The target is an SRPBCC family protein from Alphaproteobacteria, possibly a single domain of it: MTDQYAHICSTRVRCPVENIEEFLTSPQKLNQWAVGMGATVMREDGLIEGHSEATGKPIFARIDLDPVHHTIYYHLGDAPECLVPRIVIQIKSEDIVESGDGTNVISMTAWRQDTMTDERWNQLKTLHEKEIKEVRRLIVESQGY

Starting antibody Fv, numbered sequentially along each chain: VH: DVQLKQSGPGLVQPSQSLSITCTVSGFPDTNGASHWVRQSPGKGLEWLGVILADGRTIYNAAFISRLTISKDNSKSQVFFKMNSLQANDTGIYYCGRKGEDDYNEYWGQGTSVTVSS VL: DIQMTQTTSSLSASLGDRVTISCRASQDIILELNWYQQKPDGTVKLLIYYADDLASGVPSRFSGSGSGTDYSLTISNLEQEDIATYFCQQSRNFIYTFGGGTKLEIK

Folding the sequences together gives this model.
């Protein structure tokens, strides 16, 4: 994708939508697949606090699930009061993508902040391409297949 | 353009303390994560600890009782202090700093430390 | 503790060769694998981060691969300045663990 404002990557996984959602909304699992964020803990106010693997600076996150539309919003920011939904994961079920075998599609969309350098934006896009593949691998492994 | 300069003594007597200062230049923002690593003869590279941007520290469990990492962001300095040095602490000690807005990591020139008997 | 193993401690190759250095983690490190080059003068540089991304200024003849527990560094078209010791390193949750290193020499 050559768009300078957003990036989308996707993967296919044969796993029930609800199990995919459970994996992607788990704060503990976030530390496993979101490789750009490390040392995560759950705060008493329900936010996830971690640190950028690039800089070591704090990142705060809130995960919101829309189970009707199978859409997961990751609100991220430098401070608890400054969270914005910079990353969205959507799951397209087998009947929408017409896979016929229980295969669903997971897409991840990220939006570029105007303050990001071209270098940082390109690194983020490359990181997300790797993360979506790791998400698939980890989900498949957790299902015992 | 990014530079980490290390200062500190090269020869330390047993049971004494080692102090190393790492001065960081070439970044517009000096508030990032800094690691300390040593290289000893025959043992390779050994991670000692990290100080995160917000000042939290994580130490290698083997060193936690005698190691303190701290910093002064206004001077772009990171401080390493290790107490009760013994002969097997002889080696080269490095500071490392995470890059800005990228995943690079920059290393200092190393401080050669010899613990004489 | 996550342990990193480089089973090959030294490797000889000719100029122009393609060389692969392997690294294994004791548990899944989920692509948080870096490669470092240490020149004979002791200078340490990051080559590869997140398993296969080149650090700034690193020649494209260096490449990384792997996932899970098994990773490798490949140097294509070996050059004289590539004489160094190569270390893999995992960085899960800001805790570094290094492999024992692989010394590369030109024969």

None of these binders was made or tested; all structures and binding effects are predictions.

Trial 1, VH D102N with VL D52L, likely gave a much poorer binder than the starting design. VH D102 had only grazed target A54, E119 and Q123, whereas VL D52 had formed a salt bridge with target K130. Leucine cannot supply that charge, which may have mattered, but the variant could not be placed reliably on the target.

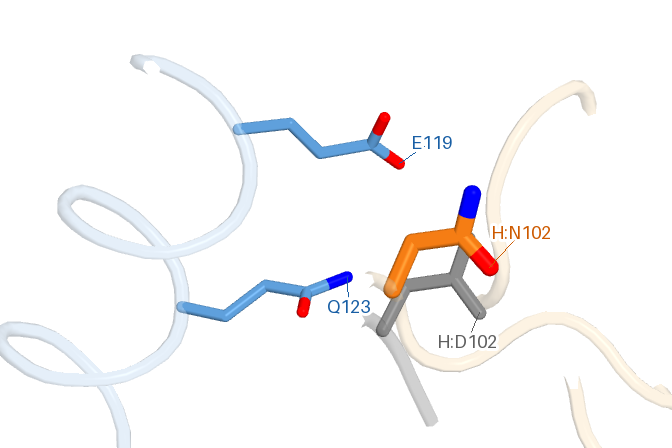
VH D102N overlaid on the earlier pose near target E119 and Q123, with the old side chain gray, the new one orange and target residues blue. Only one of the repeated predictions is pictured each time, with dashes for its possible hydrogen bonds; the description keeps to bonds found in a majority of the models.

In trial 2, VH N31W with VL N93T seemed to hurt predicted binding badly, again leaving no dependable model of the complex. VH N31 had just brushed target K57, while VL N93 had hydrogen-bonded to target N31 and the A39 backbone. Threonine may be too short for that job, though the bulky tryptophan could also have been responsible.

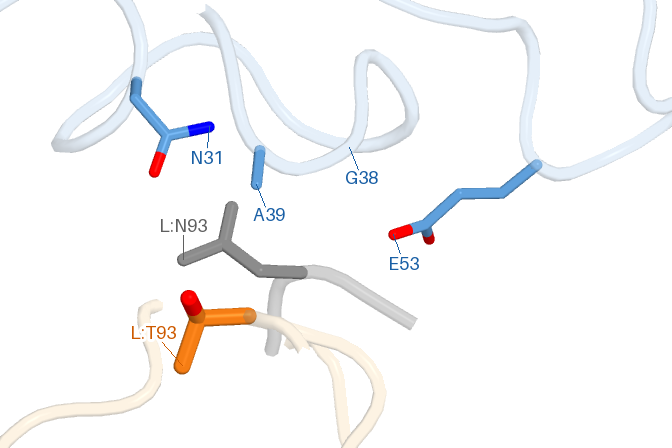
VL N93T with target N31, G38, A39 and E53.

For trial 3, the model suggested that VL L31V raised affinity. The leucine had rested against target K130 and E134; valine kept E134 and exchanged K130 for the nonpolar V35. VL Y50 settled against target K130 and VL R92 gained a hydrogen bond to target N31, although some backbone hydrogen bonds were lost. The smaller side chain perhaps let its neighbors fit better. This became the running best.

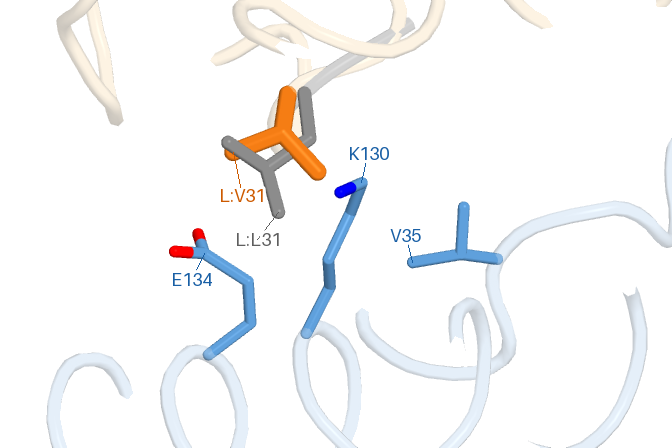
VL L31V with target V35, K130 and E134.

Trial 4, VH D29Y with VL D28R, likely made a poorer binder than the running best. The tyrosine gave up the salt bridge from VH D29 to target K57 and found no stable replacement. VL D28 had paired with target R137 while close to the acidic E134 and E141. Arginine paired with E134 but sat beside R137, apparently trading one repulsion for another.

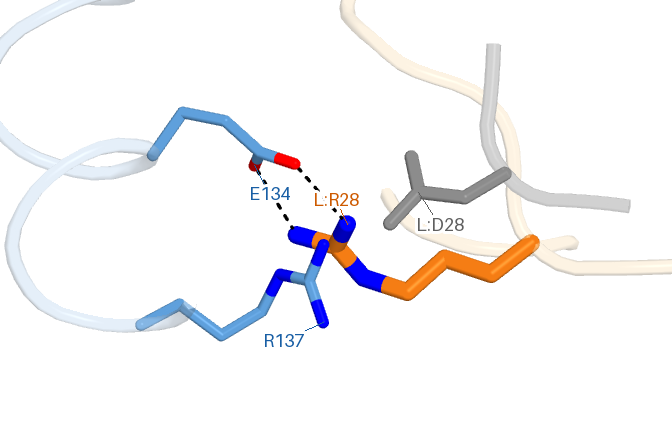
VL D28R near target E134 and R137, with the old binder overlaid on the new pose.

In trial 5, VH D102Y with VL D52L appeared to weaken modelled binding sharply, and no reliable pose emerged. VH D102 had been only a marginal neighbor of target Q123. As in trial 1, the VL aspartate that paired with target K130 was gone, making it the common suspect, but both trials also removed VH D102.

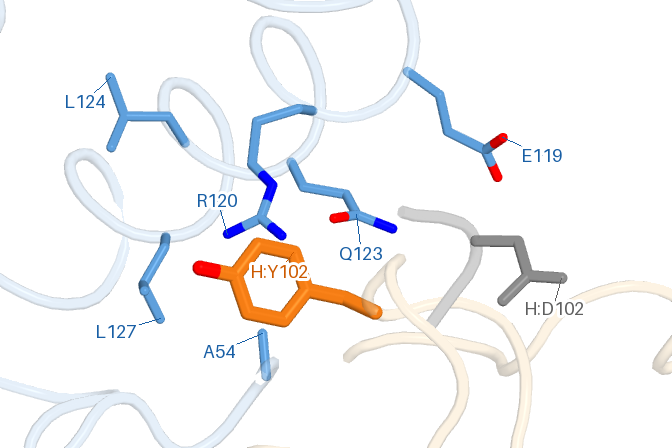
VH D102Y overlaid on the earlier pose near target A54, E119, R120, Q123 and L127.

Trial 6 combined VH A33I and VL E32Q, and predicted affinity rose. The alanine had hardly reached target T55 and G56, whereas isoleucine nestled against both. Glutamine removed a negative charge near target E53, touched V35 and hydrogen-bonded to its backbone. VH K98 also regained a hydrogen bond to the target E53 backbone. Better filling and less repulsion are both plausible explanations, and both mutations were kept.

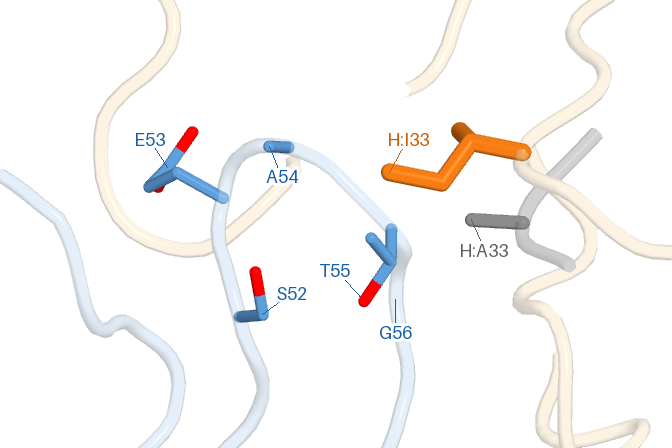
VH A33I with target S52, E53, A54, T55 and G56.

Trial 7, VL D28P with VL Y50G, likely produced a far weaker binder than the running best. Proline still touched target R137 but could not form the salt bridge. The tyrosine ring had covered target V35, L127 and K130, and glycine retained only a backbone hydrogen bond to K130. Emptying that space was probably costly, though the proline may have contributed.

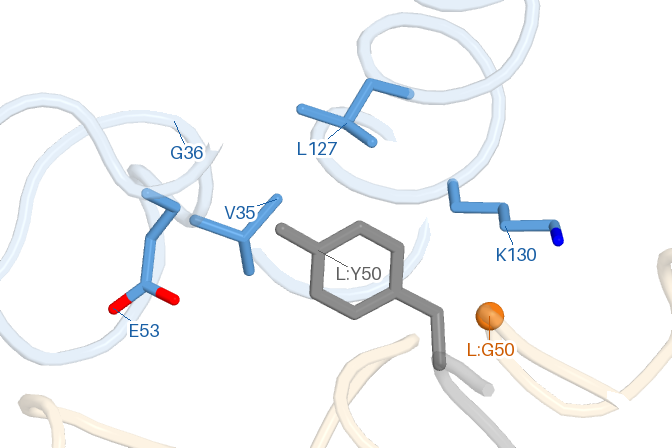
VL Y50G with target V35, G36, E53, L127 and K130.

In trial 8, VH R56V with VL I30V seemed to help predicted binding. The arginine had by then made only glancing contact with target A39 and H51, while the compact valine sat against H51. VL V30 kept target V35 and E134 but let go of Q32, whose backbone now accepted a hydrogen bond from VL R92. VL Q32 lost its hydrogen bond to target V35. Shorter side chains may have allowed a snugger fit, and the pair was carried forward.

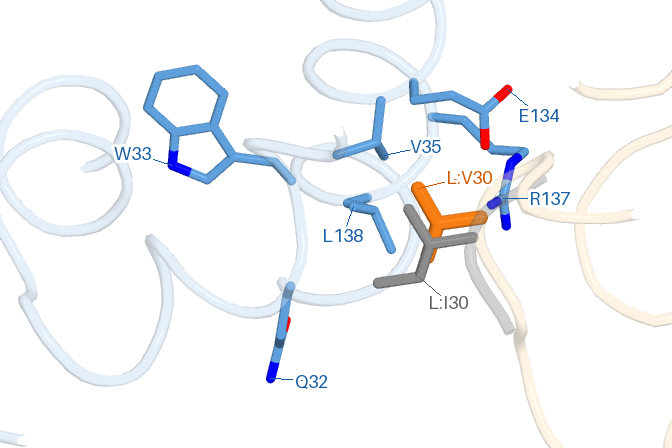
VL I30V with target Q32, V35, E134 and R137.

For trial 9, the model suggested that VH L52K with VL F94T left affinity far lower. The leucine had lain against target H51 and G56, and the phenylalanine had spanned target G38, A39 and H51 through E53. Neither replacement held a lasting contact, and VH A53 lost its hold on target G56 and K57. The patch around H51 seemed to depend on nonpolar bulk.

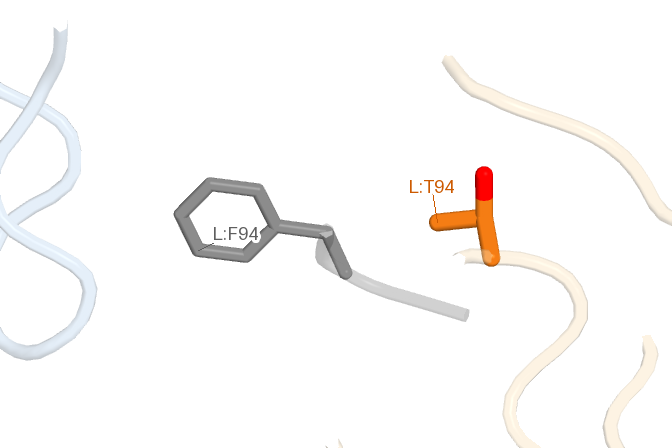
VL F94T, with the old binder overlaid on the new pose and no target residue near enough to draw.

Trial 10, VH L52E with VL Y50T, likely gave a much poorer binder than the running best. Glutamate hydrogen-bonded to target H51 but no longer reached G56. Threonine touched target V35 and hydrogen-bonded to K130, but lost the tyrosine's contact with L127 and its hydrogen bond to E53. VH A53 again came away from target G56 and K57, hinting that a charge at VH 52 unsettles this loop.

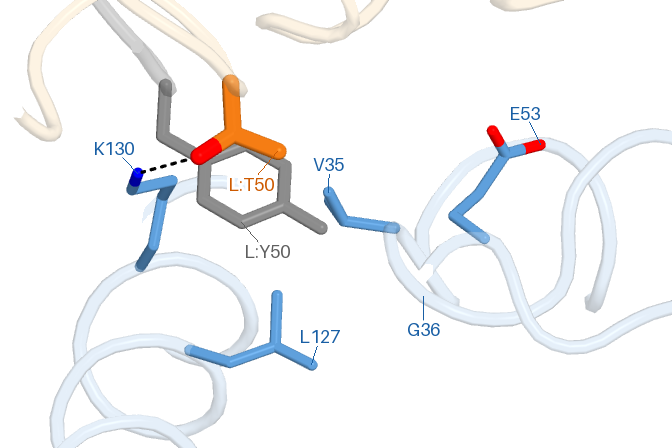
VL Y50T with target V35, G36, E53, L127 and K130.

In trial 11, VL V31K alone appeared to hurt predicted binding severely. Valine had rested against target E134, a seemingly natural partner for lysine, yet the variant could not be positioned with confidence. A long, charged side chain may fit poorly here, especially with target K130 nearby.

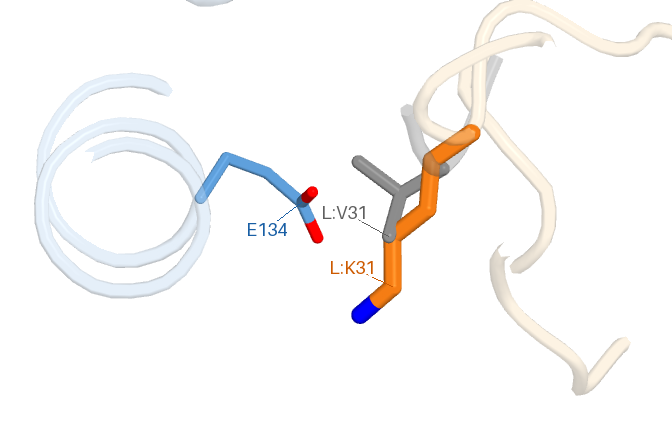
VL V31K with target E134.

Trial 12 introduced VL F94Y, and modelled affinity fell. Tyrosine kept most of the ring's contacts and added hydrogen bonds to the backbone of target H51, S52 and E53. However, VH L52 lost target G56, and VL R92 lost a hydrogen bond to target N31. Accommodating the hydroxyl may have cost more than its bonds returned.

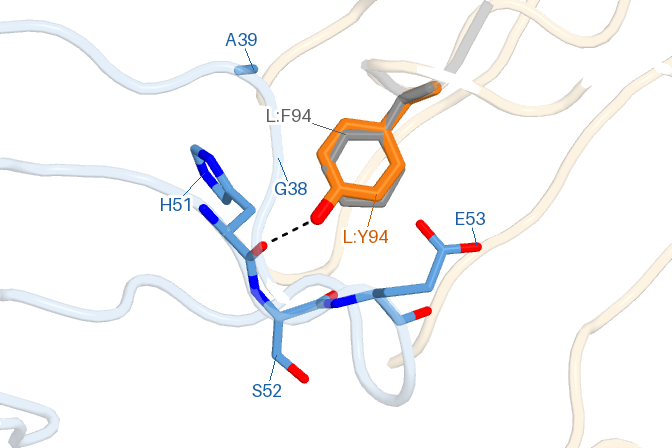
VL F94Y with target G38, A39, H51, S52 and E53.

Trial 13, VL R92H with VL F94P, likely made a far poorer binder than the running best. Histidine merely touched target Q32, where arginine had hydrogen-bonded to N31 and Q32. Proline kept only target A39 from the phenylalanine's broad footprint. VH contacts with target T55 and G56 also slipped, suggesting that the disruption spread across both chains.

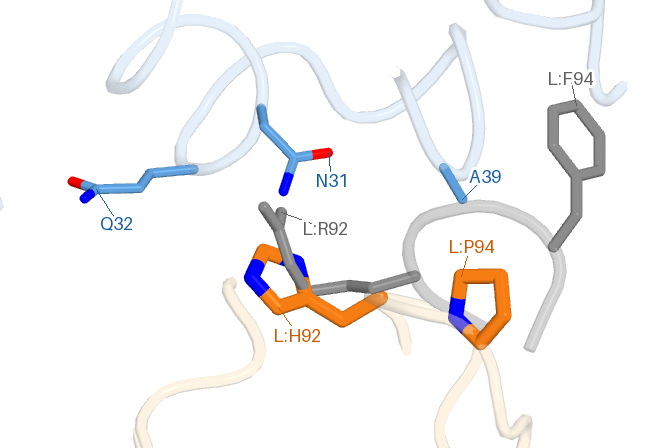
VL R92H and F94P near target N31, Q32 and A39, with the old binder overlaid on the new pose.

In trial 14, VH Y103S with VL N93P seemed to weaken predicted binding. The tyrosine had leaned on target A54 and Q123, while serine scarcely reached Q123. Proline, which has no hydrogen-bond donor, lost the asparagine's links to target N31 and A39. Either loss could explain the decline.

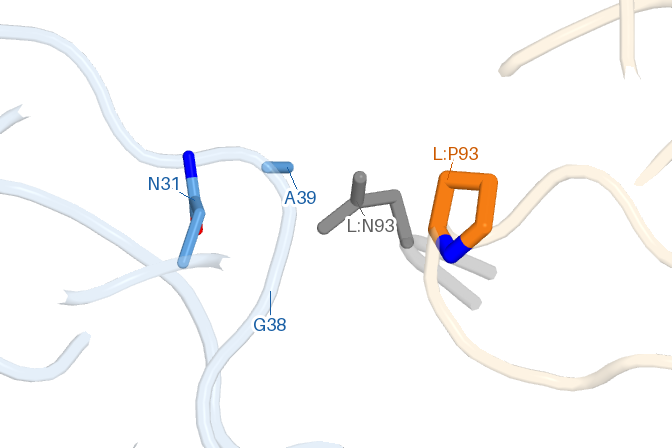
VL N93P with target N31, G38 and A39.

The best design overall came from trial 8. It carried VH A33I and R56V plus VL I30V, L31V and E32Q, had a confidently modelled interface, and was predicted to bind far better than the start: VH: DVQLKQSGPGLVQPSQSLSITCTVSGFPDTNGISHWVRQSPGKGLEWLGVILADGVTIYNAAFISRLTISKDNSKSQVFFKMNSLQANDTGIYYCGRKGEDDYNEYWGQGTSVTVSS VL: DIQMTQTTSSLSASLGDRVTISCRASQDIVVQLNWYQQKPDGTVKLLIYYADDLASGVPSRFSGSGSGTDYSLTISNLEQEDIATYFCQQSRNFIYTFGGGTKLEIK

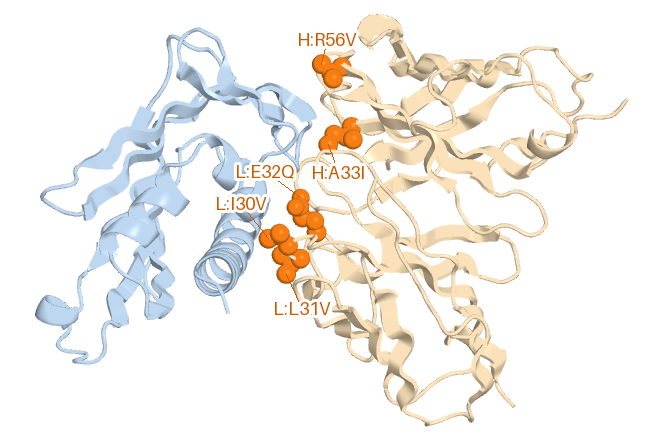
The final complex, with the target pale blue, the binder pale orange and side chains that differ from the start as orange spheres.

The predictions favor nonpolar cover for the target's H51 to G56 stretch, from VH I33, L52 and V56 and VL F94. Near target V35 and E134, they favor small nonpolar residues at VL 30 and 31, with neutral glutamine at VL 32. The best design also kept tyrosines at VL 50 and VH 103 against target L127 and Q123, and hydrogen-bond donors VL R92 and N93 around target N31. Acidic VH D29 paired with target K57, VL D28 with R137, and VL D52 and D53 with K130.

The clearest things to avoid are lysine at VL 31 and tyrosine at VL 94, each unfavorable on its own in the model. Paired mutations also argue, less directly, against charging VH 52, shrinking the aromatic contacts, or removing the salt bridges and the hydrogen bonds to target N31.